# A nanobody against an acidic face of an SMI1/KNR4 family protein

The site on this SMI1/KNR4 family protein posed a problem of mixed chemistry. Aspartates and glutamates lay among methionine, leucine and phenylalanine side chains, across helix, strand and loop. A binder had to cover the nonpolar surface without stripping water from carboxylates and leaving them unpartnered.

Target sequence: MINQLKPTEIIRDEMGCWVHPEYLKYLDDNHADQEWLSQSDWDQLKEHFNIVTTRLYLEGGVSDDLFLEIMDSSDLSKWNPIAPHGFFLIDIGFTEDGAEALFAKEVKAESKEG

Starting nanobody (VHH): EVQLVESGGGLVQAGGSLRLSCAASGFTVSKSRSDWYRQAPGKQRVVVASIIASGNTYYSNSVKGRFTISRDNAKNTVYLQMNSLKPEDTAVYYCAATELRNRHNPLKYWGQGTQVTVSS

Backbone model:
Amino acid sequence: MINQLKPTEIIRDEMGCWVHPEYLKYLDDNHADQEWLSQSDWDQLKEHFNIVTTRLYLEGGVSDDLFLEIMDSSDLSKWNPIAPHGFFLIDIGFTEDGAEALFAKEVKAESKEG
Amino acid sequence: EVQLVESGGGLVQAGGSLRLSCAASGFTVSKSRSDWYRQAPGKQRVVVASIIASGNTYYSNSVKGRFTISRDNAKNTVYLQMNSLKPEDTAVYYCAATELRNRHNPLKYWGQGTQVTVSS
Repeated sequence: MINQLKPTEIIRDEMGCWVHPEYLKYLDDNHADQEWLSQSDWDQLKEHFNIVTTRLYLEGGVSDDLFLEIMDSSDLSKWNPIAPHGFFLIDIGFTEDGAEALFAKEVKAESKEG
Repeated sequence: EVQLVESGGGLVQAGGSLRLSCAASGFTVSKSRSDWYRQAPGKQRVVVASIIASGNTYYSNSVKGRFTISRDNAKNTVYLQMNSLKPEDTAVYYCAATELRNRHNPLKYWGQGTQVTVSS
């Protein structure tokens, strides 16, 4: 049985952050006390949802002026990264280095080894 | 308790240089973002430089090429090297730190400020 992670309505909070409800539920159910996912944890997550992922980073993707403005205000809503073709957002929030947007894309069965 | 203490301000002639220091306690400069802000008389406080955990640096256009933010992780201290100073750089300079408690709760802390005065 392949569990599916589907695009859903994005409602960013007052700081402009958001996490996909099914992604959050998985993390809470399986990794509630962890700040970090190991590579093995991450591989299991991707297998569970049958997805590939990619990230865009604030600190490498905008002008210095916009980076400084966002970090000064703690308002990530001013950053609206465009999902790569076929991907949908599952997490957008602050990091130690700036911010990241995490995107997922469903893997078709014929492209999965295994 | 996070505490930031700036030093190194003073009076300097235009074209001169100063190095500001920001000694941090209760906050690890190598693991989070640190910033320098300035507030000129009668103006709002604005960010001029930032250094993030990876070591990448970011500068406002008004100081790019003249100011360099850096850190010394062993001393838990952030620096601002200010070269080619102009009278318009006259301001109180503040060190700021952002602590990420979780992805939804960044907290910002401020130092007391140090005065920089650039005479023509």

All structures and outcomes here were computed predictions, and none was tested by experiment. Residues were numbered sequentially along each chain, without an antibody numbering scheme. In this ranked series of variants, each step made one or more substitutions in the working design, the best nanobody up to that point, and was compared with it.

## CDR contacts with the target's helix, loops and strands

Step 1 made S50→N in CDR2, where the serine only grazed the target's helical F67 and L68. The substitution was predicted to impair binding. No reliable pose emerged, though a larger polar amide may have been hard to accommodate beside these nonpolar residues.

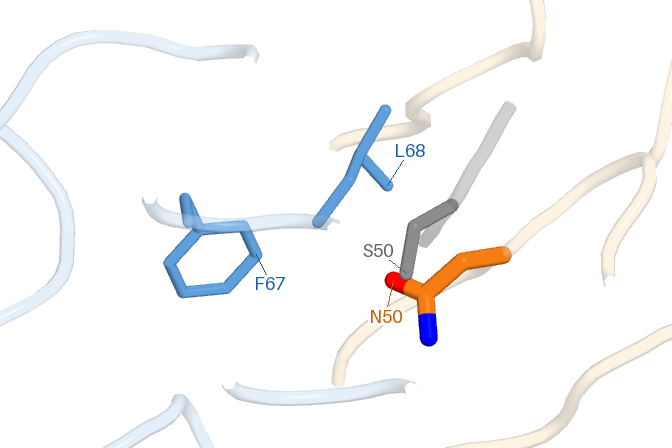
Binder S50→N, with the old side chain in gray, the new one in orange, and target F67 and L68 in blue. Dashes in these pictures mark polar contacts in a single prediction; the text goes by what most predictions agree on, which may be fewer bonds.

Step 2 tried N105→P in CDR3, at an asparagine that brushed target M15. The result was a predicted loss. Proline packed against M15, but binder R103 lost its salt bridges to target D91 and E100, and binder H104 left target C17. Proline's restricted backbone probably reshaped the loop at its neighbors' expense.

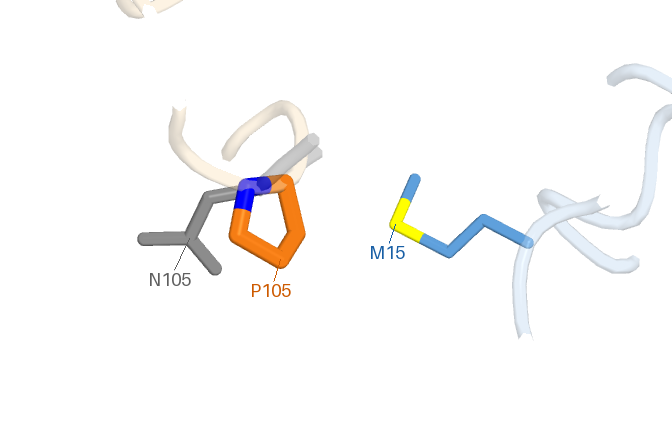
Binder N105→P beside target M15.

In CDR1, R33 lay against target M71 and hydrogen-bonded to its backbone. Step 3 made R33→K, and the variant was expected to be a weaker binder. Its placement was uncertain. Since lysine kept the positive charge, arginine's reach or flat guanidinium group seemed to matter.

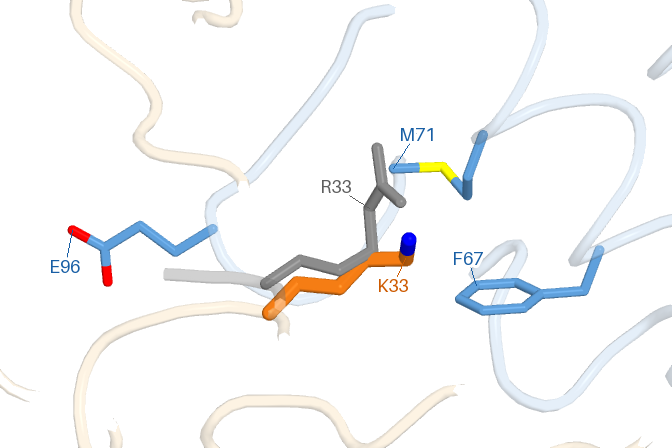
Binder R33→K with target F67, M71 and E96.

Step 4 combined R33→K, at the same M71 contact, with R103→Q in CDR3, where arginine paired with target D91 and E100 and rested on G93. A large predicted loss followed, with no dependable pose. The drop exceeded that for R33→K alone, suggesting that removing the charge at 103 carried its own cost.

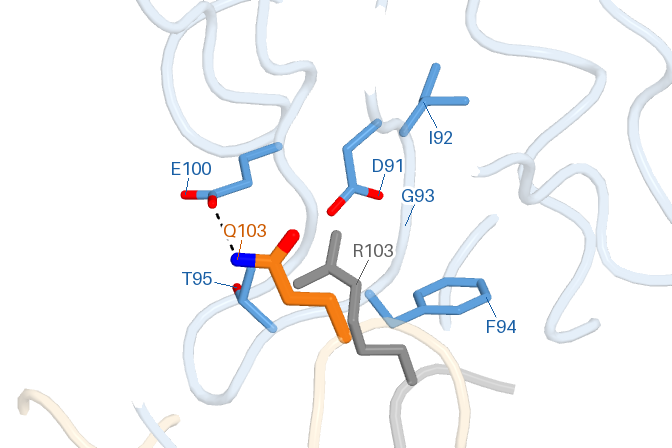
Binder R103→Q with target D91, G93, F94 and E100.

## CDR2 and CDR1 between the helix and acidic loops

Step 5, still on the starting design, made Y58→V in CDR2. The tyrosine had hydrogen-bonded to the backbone of target E59 and packed against E59, D64, F67 and L68. This was predicted to improve binding, and V58 entered the working design. Valine gave up E59 but kept the helix contacts, while binder A53 gained a backbone-to-backbone hydrogen bond with target E96. A smaller side chain may have let CDR2 settle more favorably.

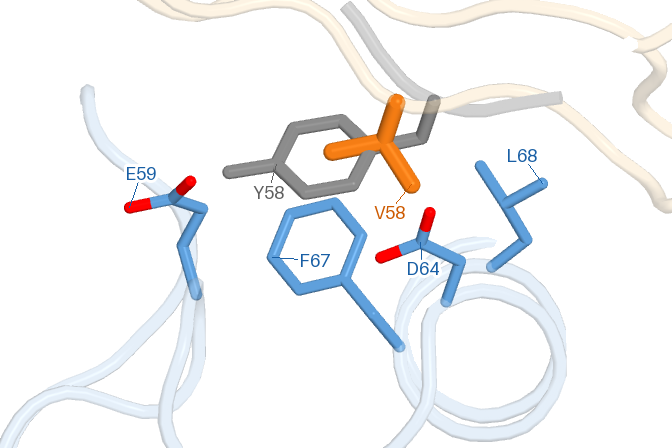
Binder Y58→V with target E59, D64, F67 and L68.

Step 6 made R33→N, replacing an arginine that now simply rested against target M71. The variant was expected to be a much weaker binder and could not be placed with confidence. Asparagine was probably too short to cover the methionine, and it removed a positive charge near an acidic surface.

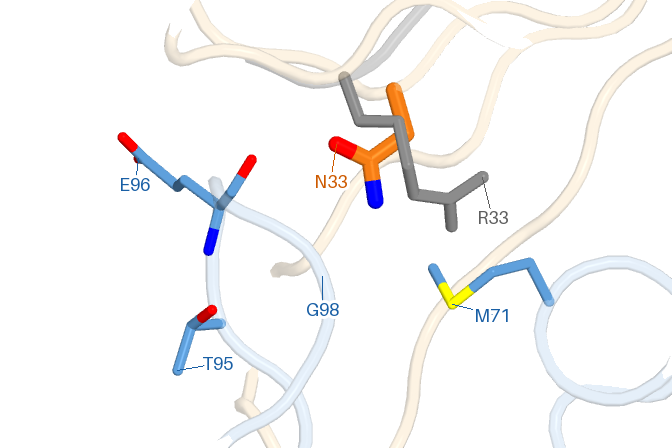
Binder R33→N with target M71, T95 and E96.

Binder I52, in CDR2, sat against target E59 and D97 when step 7 made I52→R. The predicted loss was large, and the model settled on no trustworthy arrangement. Although the nearby acids might seem to invite arginine, the space may have required a compact nonpolar group.

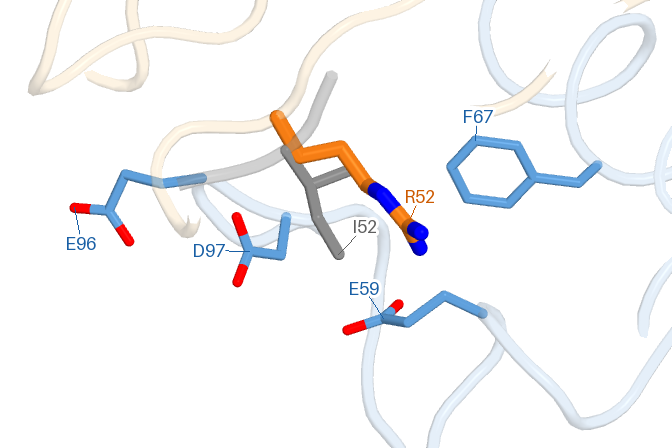
Binder I52→R with target E59, F67, E96 and D97.

Step 8 tried I52→L at the same contacts with target E59 and D97. It brought a predicted gain and was carried forward with V58. Leucine kept those partners and also reached target F67. Binder S54 added a hydrogen bond to target D97, and the backbone of binder R103 bonded to that of target F94. Because leucine and isoleucine are isomers, the benefit likely came from shape, with the branch lying farther from the backbone.

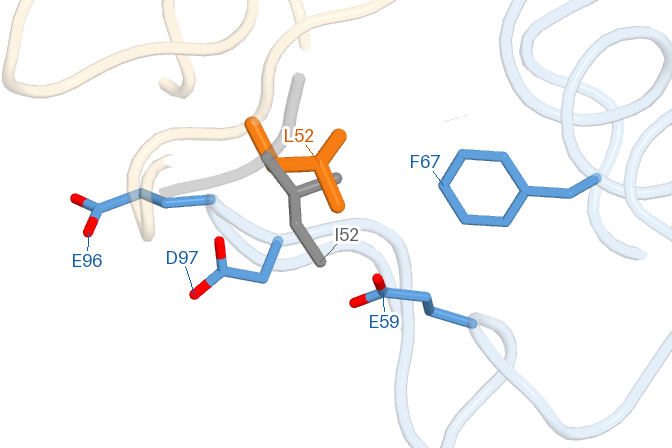
Binder I52→L with target E59, F67, E96 and D97.

Step 9 made V58→L, where valine touched target D64, F67 and L68. This was predicted to impair binding severely. Leucine touched the same residues, and binder K108 gained a hydrogen bond to the backbone of target M71. However, binder A53 lost its bond to target E96, and binder S54 its side-chain bond to D97. The extra length may have propped CDR2 away from that acidic loop.

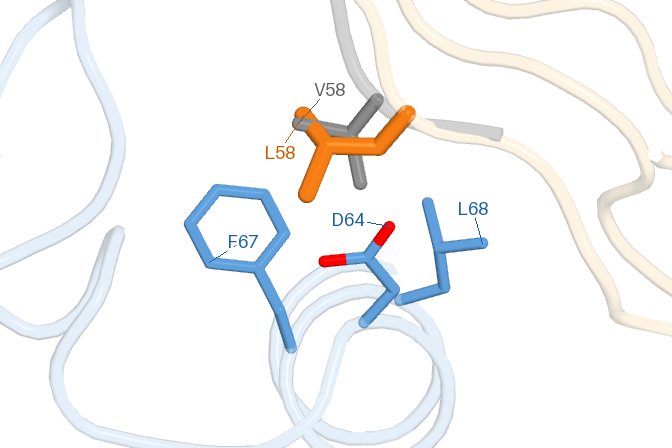
Binder V58→L with target D64, F67 and L68.

Step 10 repeated R33→N with L52 present and the arginine still lying on target M71. Again there was a large predicted loss. This time a pose was available, with asparagine only skimming target M71 and E96, which supported the inference that the position needed reach.

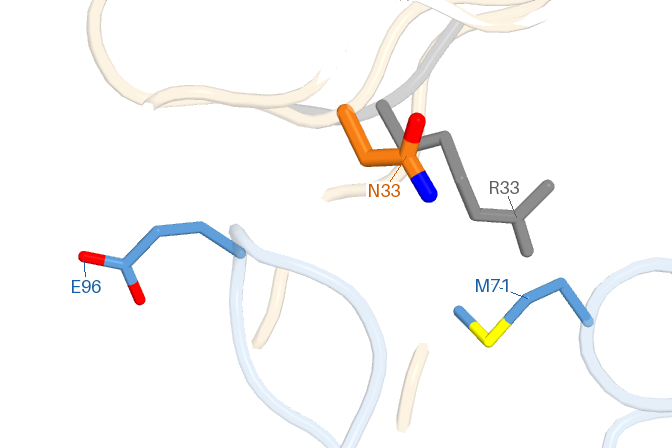
Binder R33→N with target M71 and E96.

## CDR2 and CDR3 at the target's carboxylates

Step 11 paired S54→N with N105→S. Binder S54 had bonded to target D97 through backbone and side chain, while N105 lightly touched target M15. Predicted binding was essentially unchanged, and neither substitution was kept. N54 retained the backbone bond and replaced the side-chain bond with packing on D97, and S105 stayed marginal. Both sites may have tolerated small polar residues, although opposing effects could have cancelled.

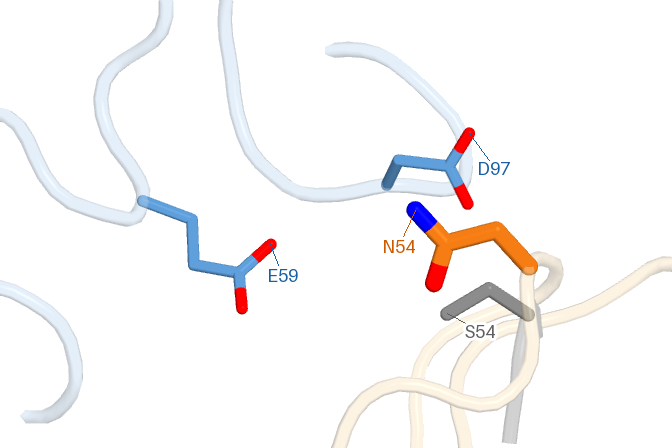
Binder S54→N with target E59 and D97.

In step 12, H104→D replaced a CDR3 histidine that leaned on target C17. The variant was expected to be a weaker binder. The aspartate sat near target D13, binder P106 lost its packing on target F94, and the backbone bonds from binder A53 to target E96 and binder R103 to F94 disappeared. Repulsion between carboxylates, along with removal of the ring, plausibly shifted the loop.

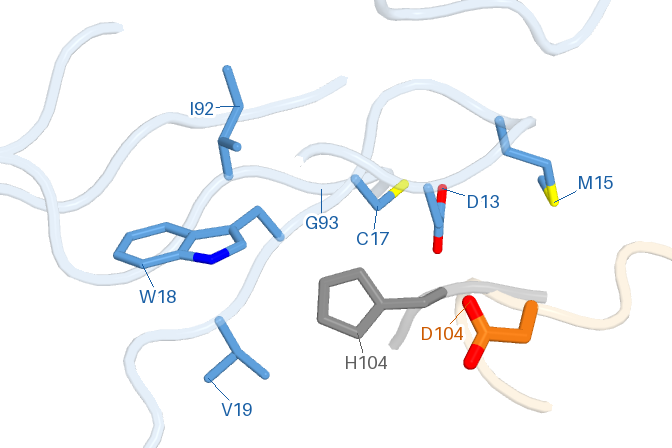
Binder H104→D with target D13, M15, C17 and W18.

Step 13 made V58→Y, restoring tyrosine where valine met target D64, F67 and L68. Binding was predicted to be greatly impaired. Tyrosine kept those contacts and added packing and a hydrogen bond with target E59, while binder V47 and K108 gained contacts with target D72 and M71, respectively. Yet binder A53 and S54 lost the same bonds as with L58. Bulk here again seemed to unseat CDR2, whatever contacts it added.

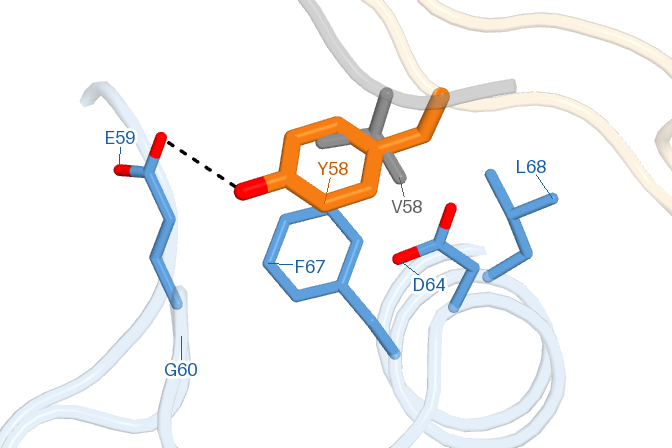
Binder V58→Y with target E59, D64, F67 and L68.

## The interface rim and the target's strand and adjoining loop

Step 14 combined S32→N in CDR1 with L107→Y in CDR3. Neither old residue touched the target consistently. The pair gave a predicted gain, and both joined the working design. The new residues also made no lasting target contact, although binder R103 gained a hydrogen bond to the backbone of target E100. An indirect effect on loop shape was possible, but the contacts did not explain the gain or assign it to either substitution.

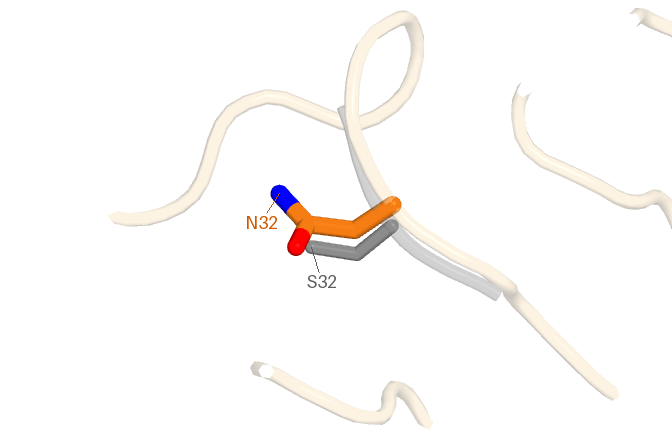
Binder S32→N, with no target residue near enough to be drawn.

Step 15 made Y59→M in CDR2, at a tyrosine in glancing contact with target D64, D65 and L68. With no clear predicted change, the working design kept Y59. Methionine brushed D64 and L68, suggesting a peripheral position. Binder R103 lost its bonds to the backbones of target F94 and E100 and its packing on E100, so those contacts were apparently not decisive.

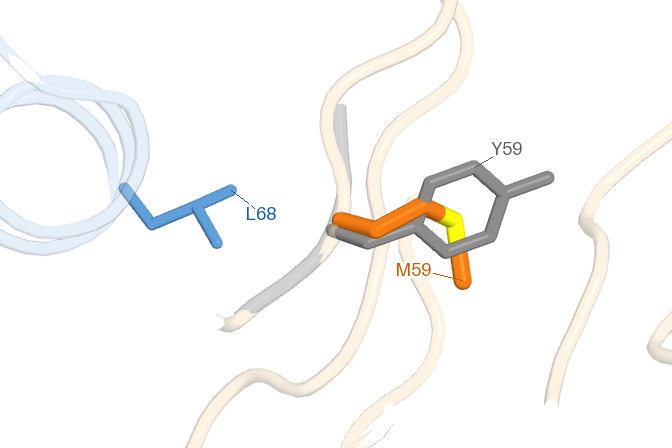
Binder Y59→M beside target L68.

Step 16 joined A53→Y with Y59→W. Binder A53 had packed against target E96 and used its backbone to bond with E96 and D97, while Y59 grazed the helix. This variant was expected to be a far weaker binder. W59 remained peripheral, and Y53 kept the alanine's contacts except the backbone bond to E96. Binder N56 lost contact with target E59, and binder R103 its bond to the backbone of target E100. Crowding at 53 was plausible, but tryptophan's share could not be separated.

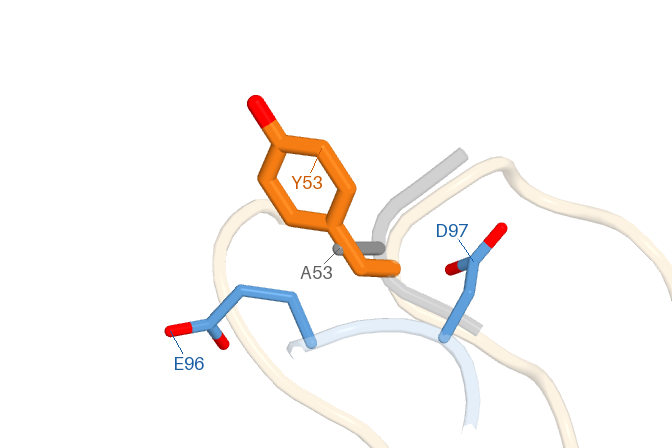
Binder A53→Y with target E96 and D97.

Step 17 made R103→T. The arginine had formed salt bridges with target D91 and E100, packed against G93 and E100, and bonded to the backbones of F94 and E100. The outcome was a predicted loss. Threonine kept only the backbone bond to F94, presumably because a short, neutral side chain could neither reach nor compensate the carboxylates.

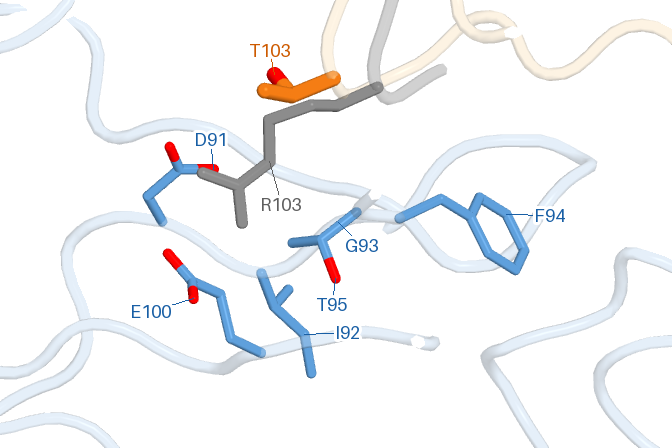
Binder R103→T with target D91, G93, F94 and E100.

Step 18 combined S54→R, at the serine bonded to target D97, with P106→D, at a CDR3 proline resting on target M15 and F94. Together they were predicted to impair binding. R54 kept the backbone bond, packed on D97 and formed a salt bridge with target E59. D106 hydrogen-bonded to target S74 in place of the nonpolar packing, and binder R103 lost the same contacts as in step 15. Losing proline may have outweighed the new salt bridge, but neither substitution was tried alone.

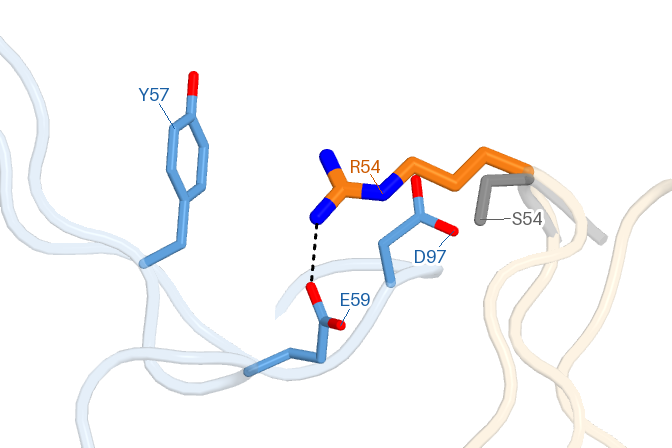
Binder S54→R with target Y57, E59 and D97.

## The whole interface

The best design carried S32→N, I52→L, Y58→V and L107→Y. It was expected to be a much stronger binder than the start, and its interface was modelled with confidence.

Final sequence: EVQLVESGGGLVQAGGSLRLSCAASGFTVSKNRSDWYRQAPGKQRVVVASILASGNTVYSNSVKGRFTISRDNAKNTVYLQMNSLKPEDTAVYYCAATELRNRHNPYKYWGQGTQVTVSS

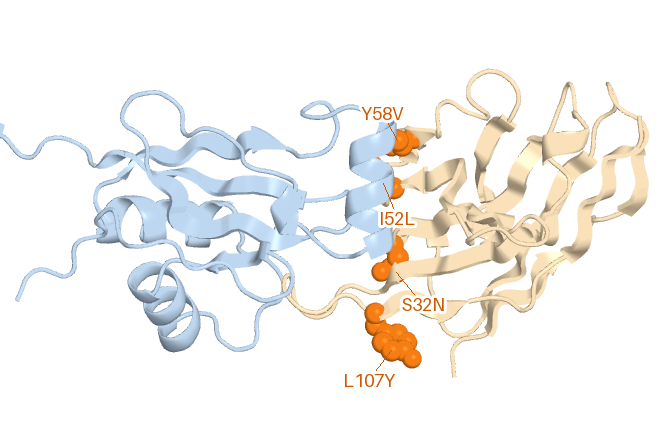
The final complex, with the target in pale blue, the binder in pale orange and side chains that differ from the start as orange spheres.

The predictions favored arginine at binder position 33, covering target M71, and at 103, pairing with target D91 and E100. In CDR2 they favored closely fitted nonpolar side chains: leucine at 52 to reach target F67, and compact valine at 58 against the helix. These accompanied hydrogen bonds from binder A53 and S54 to the target's E96–D97 loop. In CDR3, the preferred design kept H104 against target D13, C17 and W18, and P106 on target M15 and F94.

Binder Y37 and K108 met target D72, binder N61 and K64 met target D65 and D64, and binder V47 and L100 covered target L68 and F94, but none of these positions was varied. Binder N32 and Y107 were favored only as a pair.

The predictions argued against larger residues at binder position 58, asparagine at 50, arginine at 52, an acid at 104, proline at 105, and shortening the arginines at 33 or 103. On this acidic surface, positive charge was favored only where the side chain also fitted, and an added contact was of little use when neighboring ones were disturbed.